Scientist: The target is a bacterial DUF3223 domain-containing protein, with this sequence: MARGRPVILKTRSFDKKGDASKYFAEMLNRYRPGETVSEEDALDLASLLERHPESVEKIGDGIHHFEVQAADYATQCFRVVRLDGTWDKFSYHTCISTEPALVD

The starting binder is a nanobody, with this sequence: EVQLVESGGGLVQPGGSLRLSCAASGFTISSYSMSWVRQAPGKGLEWIGTINRIGMIYYNPSLKSLVTISRDNSKNTLYLQMNSLRAEDTATYYCAASTAFVAVRSISYLAYWGQGTTVTVSS

Backbone model:
């Protein structure tokens, strides 16, 4: 079948976007809303969040930790908590689907 | 126990280059966000850059063309390469380790500091 494009993070790589989506969907499902993401999982999330088109705004001056929060339709999503105590939610789908900029 | 020791400072002519080293003991530098910060005489602290635990490197935009941060995990040592030095780069240079999970540019989480090494750029 057609080859998907790879997703390469500082912490791990995936042969295609579908593999990354499955990995992060399974990660998310190990948590309930209000729970803090483990340090080990958080390394992969930090690497993933760098791909987000709004990564600069979402990361700010640094990452304190990640949490899981409730989302629309009785679902849940990841939340980044910044060093200043503020936070923002983000979609791992957006991070995966965003193509890295082609820069020199 | 936990110690950061900077070295490599000294007198350098304008336009010159210098590489600073920061030897760490008592902890593994690759497990932390590590930053370089400088303080010119009579001035406040100026963040130079950070290499964080996931391997991302961030620089102060005003210094990006002058500096390169690297680390050698086998020697537990952080480096700062400085090129095209000017008189305004005269400062004490510190390395520091962050207690943050992942640091970008925050100096408020820098908990372990070296004593610093002085760089003087003068004719």

Where do they meet?

Colleague: The nanobody's CDR2 loop lies against target helix residues E39, L43, A46 and E50, and loop residue K10. Its CDR3 reaches the same helical surface, pairs with the target backbone at D61 and I63, and touches target L83. Numbering runs sequentially along each chain, not by an antibody scheme. All structures and binding effects here are computed, and none has been tested experimentally.

Scientist: The first trial is Y to K at position 109, in CDR3. The tyrosine rests on target L83 and hydrogen-bonds to its backbone. Can you tell me whether this improves or worsens binding?

Colleague: It worsens predicted binding greatly, and no reliable bound arrangement emerges. A flexible, charged lysine is probably a poor replacement for a broad ring lying against leucine. The starting design remains the reference, meaning the best so far, on which each trial builds.

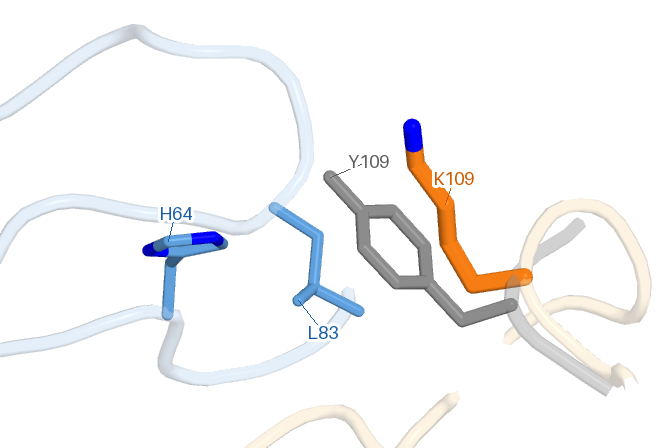
Y to K at binder position 109, with the old side chain gray, the new one orange, and target H64 and L83 blue. Throughout, dashed lines are the polar contacts of just the one model drawn; the text counts only contacts that most of the models share.

Scientist: In CDR3, A100 also touches target L83. Would you be able to tell me whether A to G at position 100 damages the interface?

Colleague: Yes, binding likely suffers badly, and the nanobody can't be placed with confidence. Glycine removes the methyl group and frees the backbone, so it may cost both a hydrophobic contact and the loop's shape.

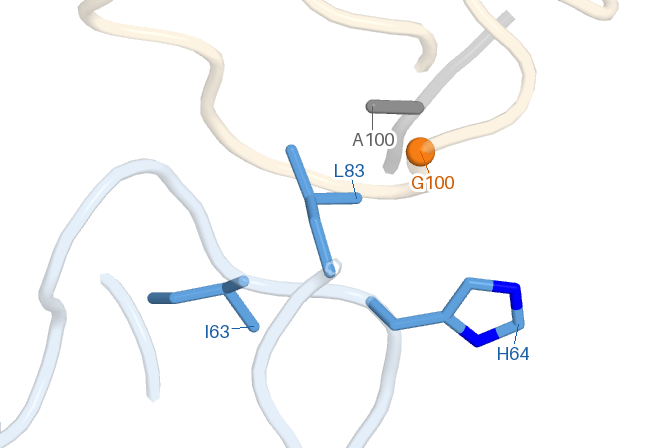
A to G at binder position 100, with target I63, H64 and L83.

Scientist: In CDR2, R53 forms a salt bridge with target E39 and leans on L43. Any binding benefit from R to K at position 53?

Colleague: None. It's a predicted liability. Lysine keeps both interactions, so the contacts alone don't explain the drop. Arginine's flat guanidinium group may simply meet the carboxylate with better geometry than lysine's amine does.

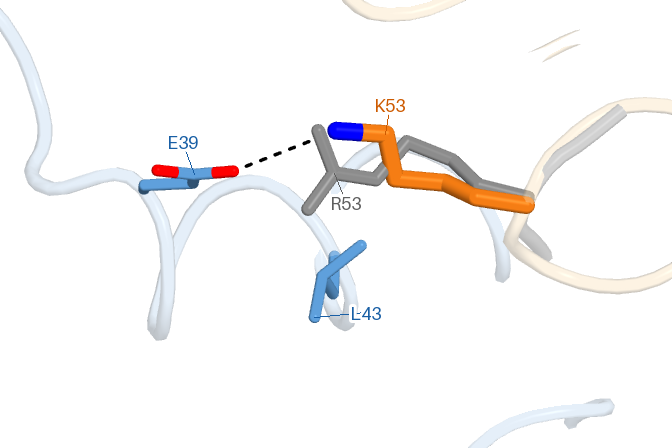
R to K at binder position 53, with target E39 and L43.

Scientist: F101 in CDR3 nestles among target E39, A42, L43 and I63. Does F to Y at position 101 improve or worsen binding?

Colleague: It worsens it sharply in the prediction, leaving no trustworthy complex. Tyrosine adds only a hydroxyl, but these surroundings are largely nonpolar. There may be no room for that group, or no partner to compensate for stripping away its water.

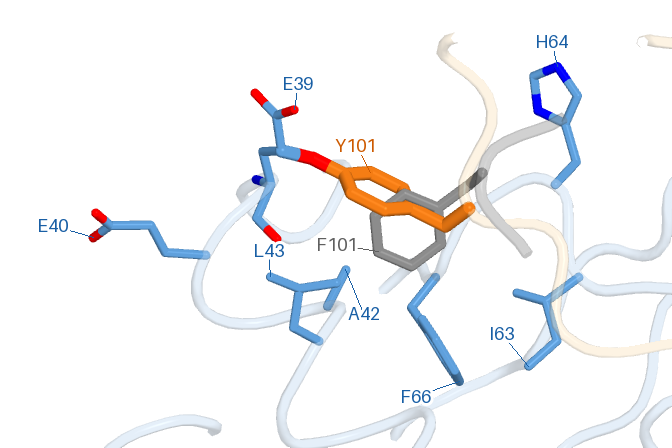
F to Y at binder position 101, with target residues including E39, A42, L43 and I63.

Scientist: R105 in CDR3 lies against target D61, forms a salt bridge with it, and hydrogen-bonds to the target backbone at G60 and D61. Does R to H at position 105 damage the interface?

Colleague: Yes, binding likely suffers a great deal. Histidine only grazes D61, and binder V104 loses contact with target G62. Binder I54 gains contact with target L43, and binder F101 a backbone hydrogen bond with target I63, but these don't compensate. Histidine is probably too short, and too seldom charged, to do arginine's job.

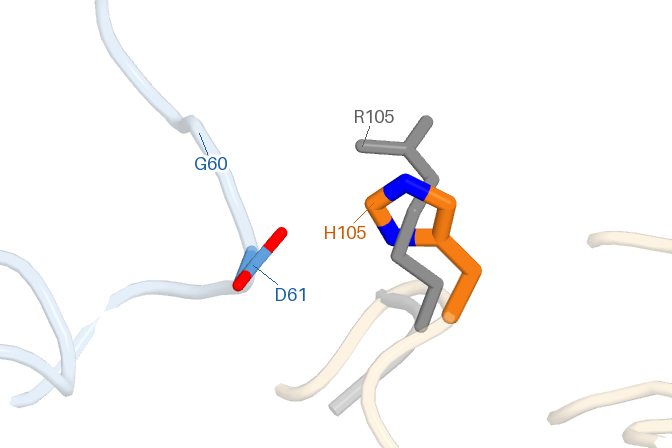
R to H at binder position 105, with target G60 and D61.

Scientist: Back to the binder's R53, which pairs with target E39 and touches L43. Any binding benefit from R to G at position 53?

Colleague: None. It's predicted to be a severe liability, with no dependable placement on the target. Glycine offers neither a charge for E39 nor a carbon chain for L43, which may be why it costs more than lysine does.

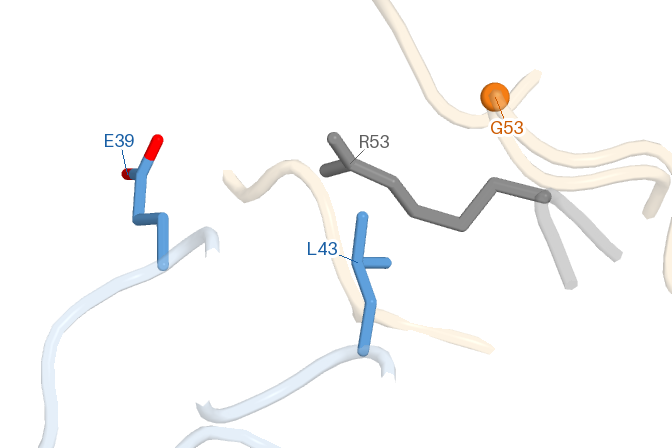
R to G at binder position 53, with target E39 and L43.

Scientist: V102 in CDR3 sits against target I63, and their backbones share a hydrogen bond. Can you tell me whether V to T at position 102 improves or worsens binding?

Colleague: It worsens modelled binding by a wide margin. Threonine still touches I63, but the hydrogen bond goes, and binder V104 loses its hold on target D61 and G62. Binder I54 does pick up target S47. Since threonine is shaped much like valine, its polarity is the likely reason the backbone pairing loosens.

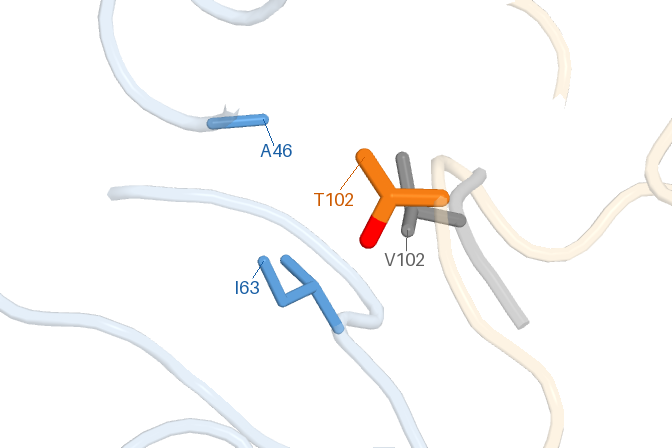
V to T at binder position 102, with target A46 and I63.

Scientist: The reference still has Y109 lying on target L83 and bonded to its backbone. Would Y to I at position 109 damage the interface?

Colleague: Yes, binding likely suffers heavily, and the bound arrangement becomes uncertain. Hydrophobic character alone seems insufficient. Like lysine, isoleucine lacks tyrosine's combination of a flat ring and a hydroxyl held at its far end.

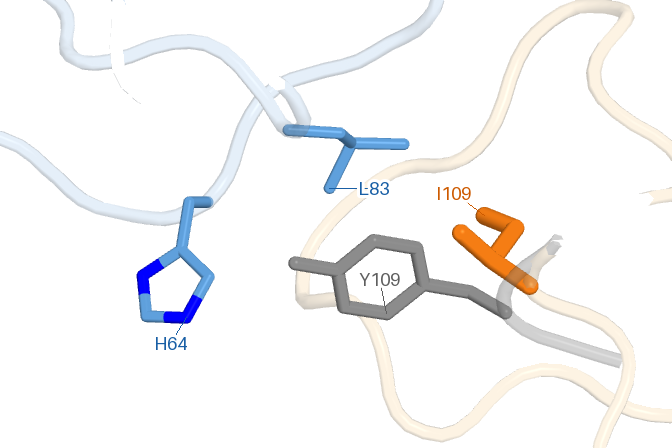
Y to I at binder position 109, with target H64 and L83.

Scientist: Y58 in CDR2 hydrogen-bonds to target E50. Any binding benefit from Y to R at position 58?

Colleague: None, it's expected to weaken binding. Arginine merely brushes target E50 and S55 and forms no salt bridge, though binder V104 gains contact with target I59. Opposite charges need suitable geometry to pair, and the rigid tyrosine probably positions its hydrogen-bond donor better.

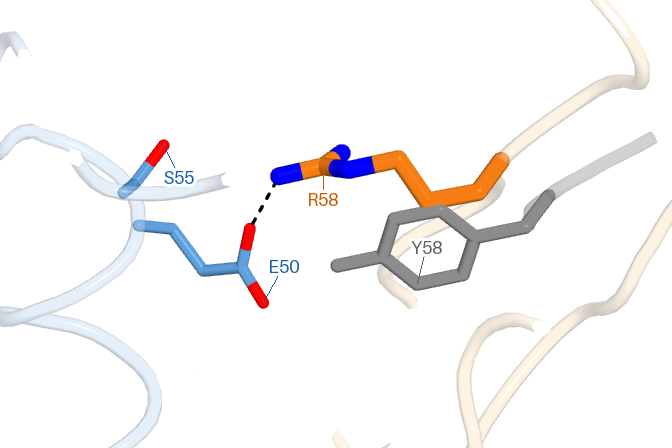
Y to R at binder position 58, with target E50 and S55.

Scientist: What about A to V at position 100, where the binder's alanine touches target L83? Does that improve or worsen binding?

Colleague: It worsens predicted binding substantially. Valine still touches L83, and binder I54 and Y58 gain packing against target L43 and E50, respectively, but binder R105 loses its salt bridge with target D61. The branched side chain may shift CDR3. Taken with glycine, this suggests a space sized for alanine.

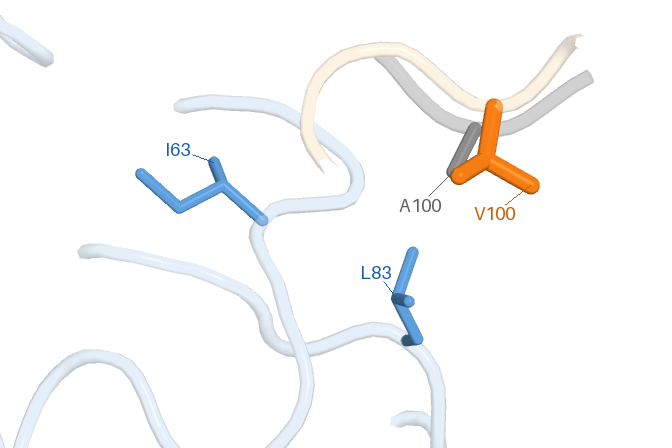
A to V at binder position 100, with target I63 and L83.

Scientist: I54 in CDR2 rests against target A46. Would you be able to tell me whether I to L at position 54 damages the interface?

Colleague: Yes, binding likely suffers. Leucine keeps A46 and also reaches target L43, so the contacts don't account for the loss. Touching more of the target needn't mean fitting it better.

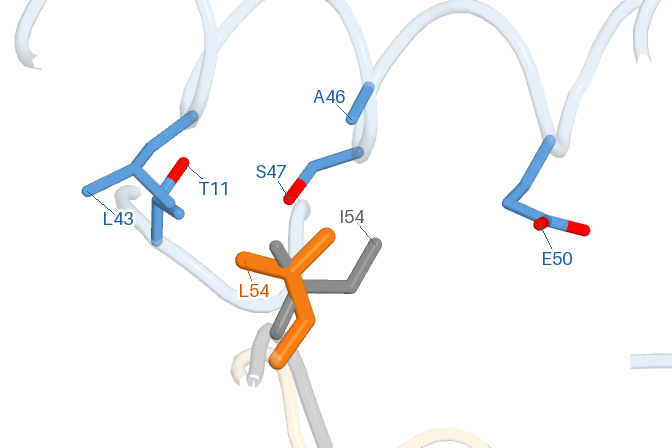
I to L at binder position 54, with target T11, L43, A46, S47 and E50.

Scientist: The ring of binder F101 contacts target E39, A42, L43 and I63. Any binding benefit from F to G at position 101?

Colleague: None. It's a major predicted liability, and no convincing complex forms. Removing the ring presumably leaves a gap between the target's helix and strand, while making CDR3 floppier.

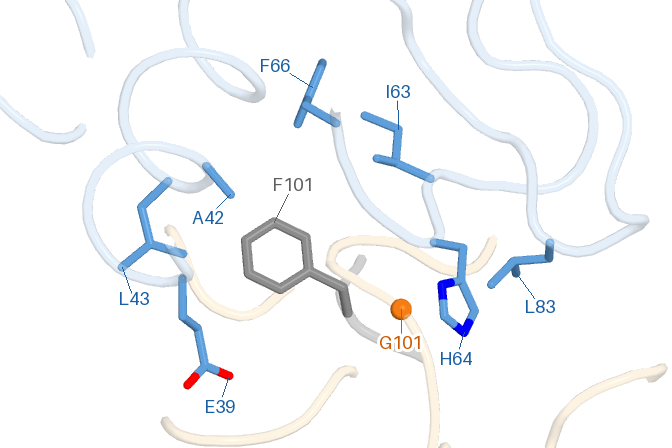
F to G at binder position 101, with target residues including E39, A42, L43 and I63.

Scientist: V104 in CDR3 lies against target D61 and G62, with a backbone hydrogen bond to D61. Does V to L at position 104 improve or worsen binding?

Colleague: It worsens computed binding greatly, and the nanobody's placement is no longer reliable. Leucine extends its nonpolar bulk farther than valine, which may sit poorly against the polar backbone of this target loop.

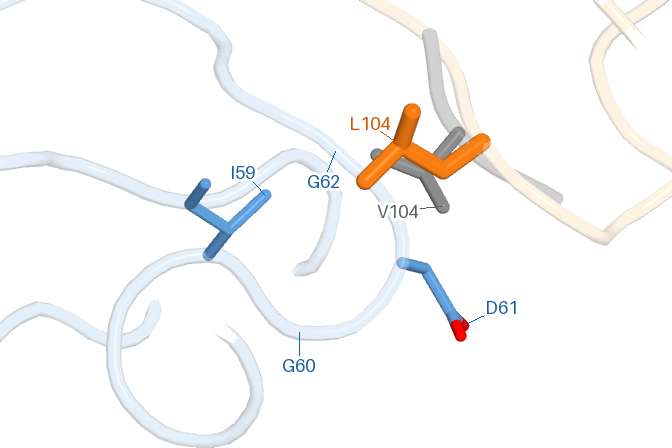
V to L at binder position 104, with target I59, G60, D61 and G62.

Scientist: Take that same valine, against target D61 and G62. Does V to N at position 104 damage the interface?

Colleague: No, it likely benefits binding, and this becomes the reference. Asparagine keeps the backbone hydrogen bond to D61 but gives up valine's packing. Binder I54 gains target S47, while binder R105 loses its salt bridge with D61. Those changes don't readily explain a gain. Perhaps a compact polar side chain suits this loop better than valine or leucine, or asparagine adopts the local backbone shape more easily.

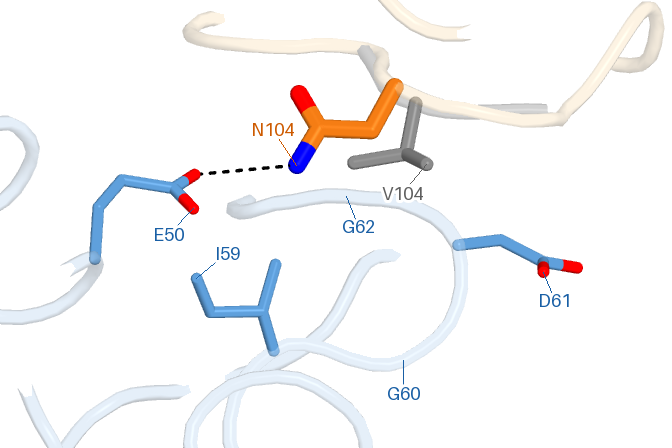
V to N at binder position 104, with target E50, I59, G60, D61 and G62.

Scientist: With N104 carried forward, binder F101 still sits among target E39, A42, L43 and I63. Any binding benefit from F to M at position 101?

Colleague: None. It's a large liability in the prediction. Methionine keeps E39 and A42 and reaches target H64, but loses the hydrophobic L43 and I63. Together with tyrosine and glycine, this points to a site that prefers a rigid, wholly nonpolar ring.

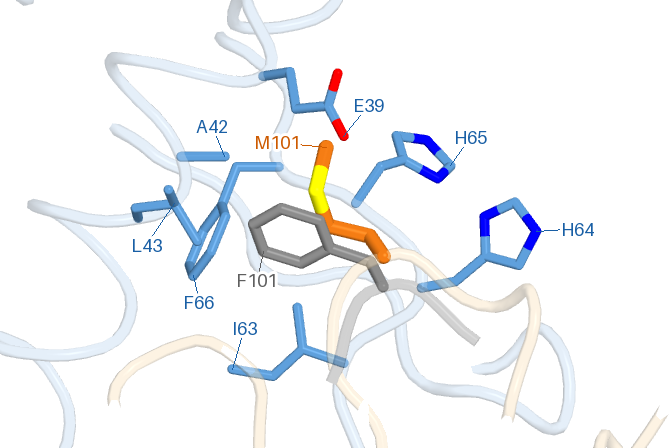
F to M at binder position 101, with target residues including E39, A42, L43, I63 and H64.

Scientist: M56 in CDR2 lies against target K10 and E50. Can you tell me whether M to Y at position 56 improves or worsens binding?

Colleague: It improves predicted binding, so Y56 joins N104 in the reference. Tyrosine touches the same target residues, which leaves the reason open. Its ring may give their side chains a firmer surface to lie on, with a hydroxyl that tolerates the charged surroundings.

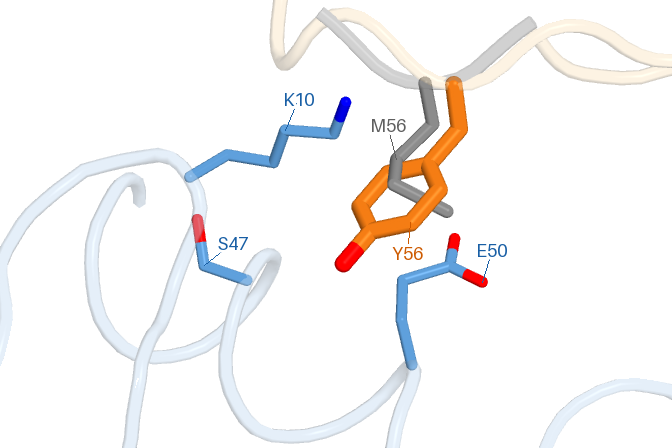
M to Y at binder position 56, with target K10, S47 and E50.

Scientist: Now the binder's Y56 rests on target K10 and E50. Would Y to S at position 56 damage the interface?

Colleague: No, binding likely holds at about the same level, and the reference keeps tyrosine. Serine and binder N52 both form hydrogen bonds to E50. The ring's packing disappears, as do the contacts of binder I54 with target L43 and binder S106 with target D61. The new hydrogen bonds plausibly offset the lost packing, so a ring isn't the only way to suit this spot.

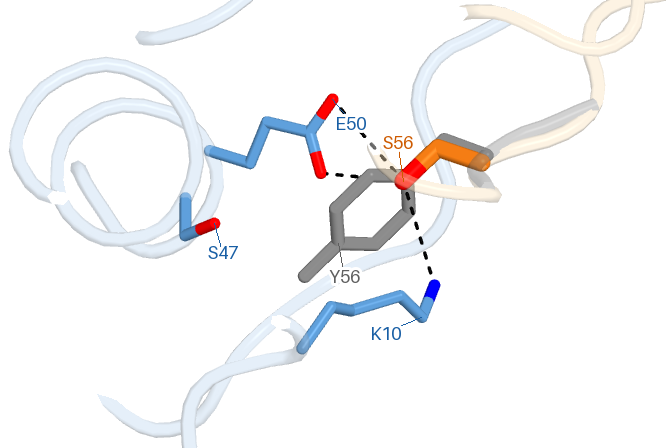
Y to S at binder position 56, with target K10, S47 and E50.

Scientist: Which design comes out best overall?

Colleague: The one with two substitutions, V to N at position 104 and M to Y at position 56. It is predicted to bind far better than the start, and its interface is modelled with confidence.

Its sequence is: EVQLVESGGGLVQPGGSLRLSCAASGFTISSYSMSWVRQAPGKGLEWIGTINRIGYIYYNPSLKSLVTISRDNSKNTLYLQMNSLRAEDTATYYCAASTAFVANRSISYLAYWGQGTTVTVSS

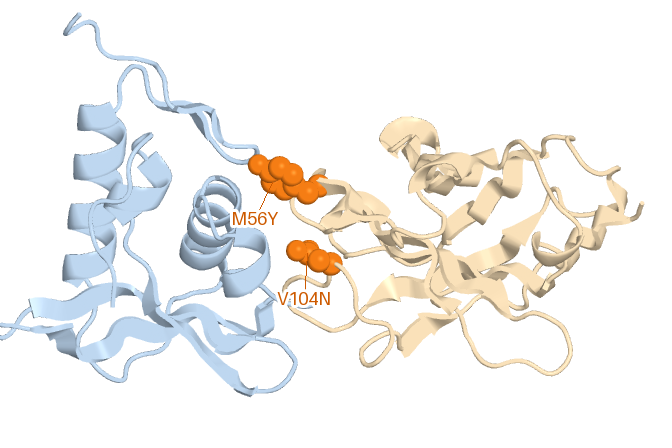
The whole final complex, with the target pale blue, the binder pale orange, and the changed binder side chains Y56 and N104 as orange spheres.

Scientist: So what does this target want from a binder?

Colleague: The predictions favor a closely fitted CDR3. That means phenylalanine at 101 between the target's helix and I63, alanine at 100 and tyrosine at 109 against target L83, and backbone pairing with target I63 and D61. That paired stretch does best with nonpolar valine at 102, polar asparagine at 104 and arginine at 105, although the best design manages without that arginine's salt bridge.

In CDR2, they favor arginine at 53 for target E39, isoleucine at 54 against the helix, and tyrosine at 58 for target E50. Position 56 is more accommodating, accepting either tyrosine's packing or serine's hydrogen bond.

They argue against glycine at binder positions 53, 100 and 101, extra nonpolar bulk at 100 or 104, added hydroxyls at 101 or 102, and trading the tyrosines at 58 and 109 for positive charges. Even conservative substitutions that keep their contacts, such as lysine at 53 or leucine at 54, are expected to weaken binding.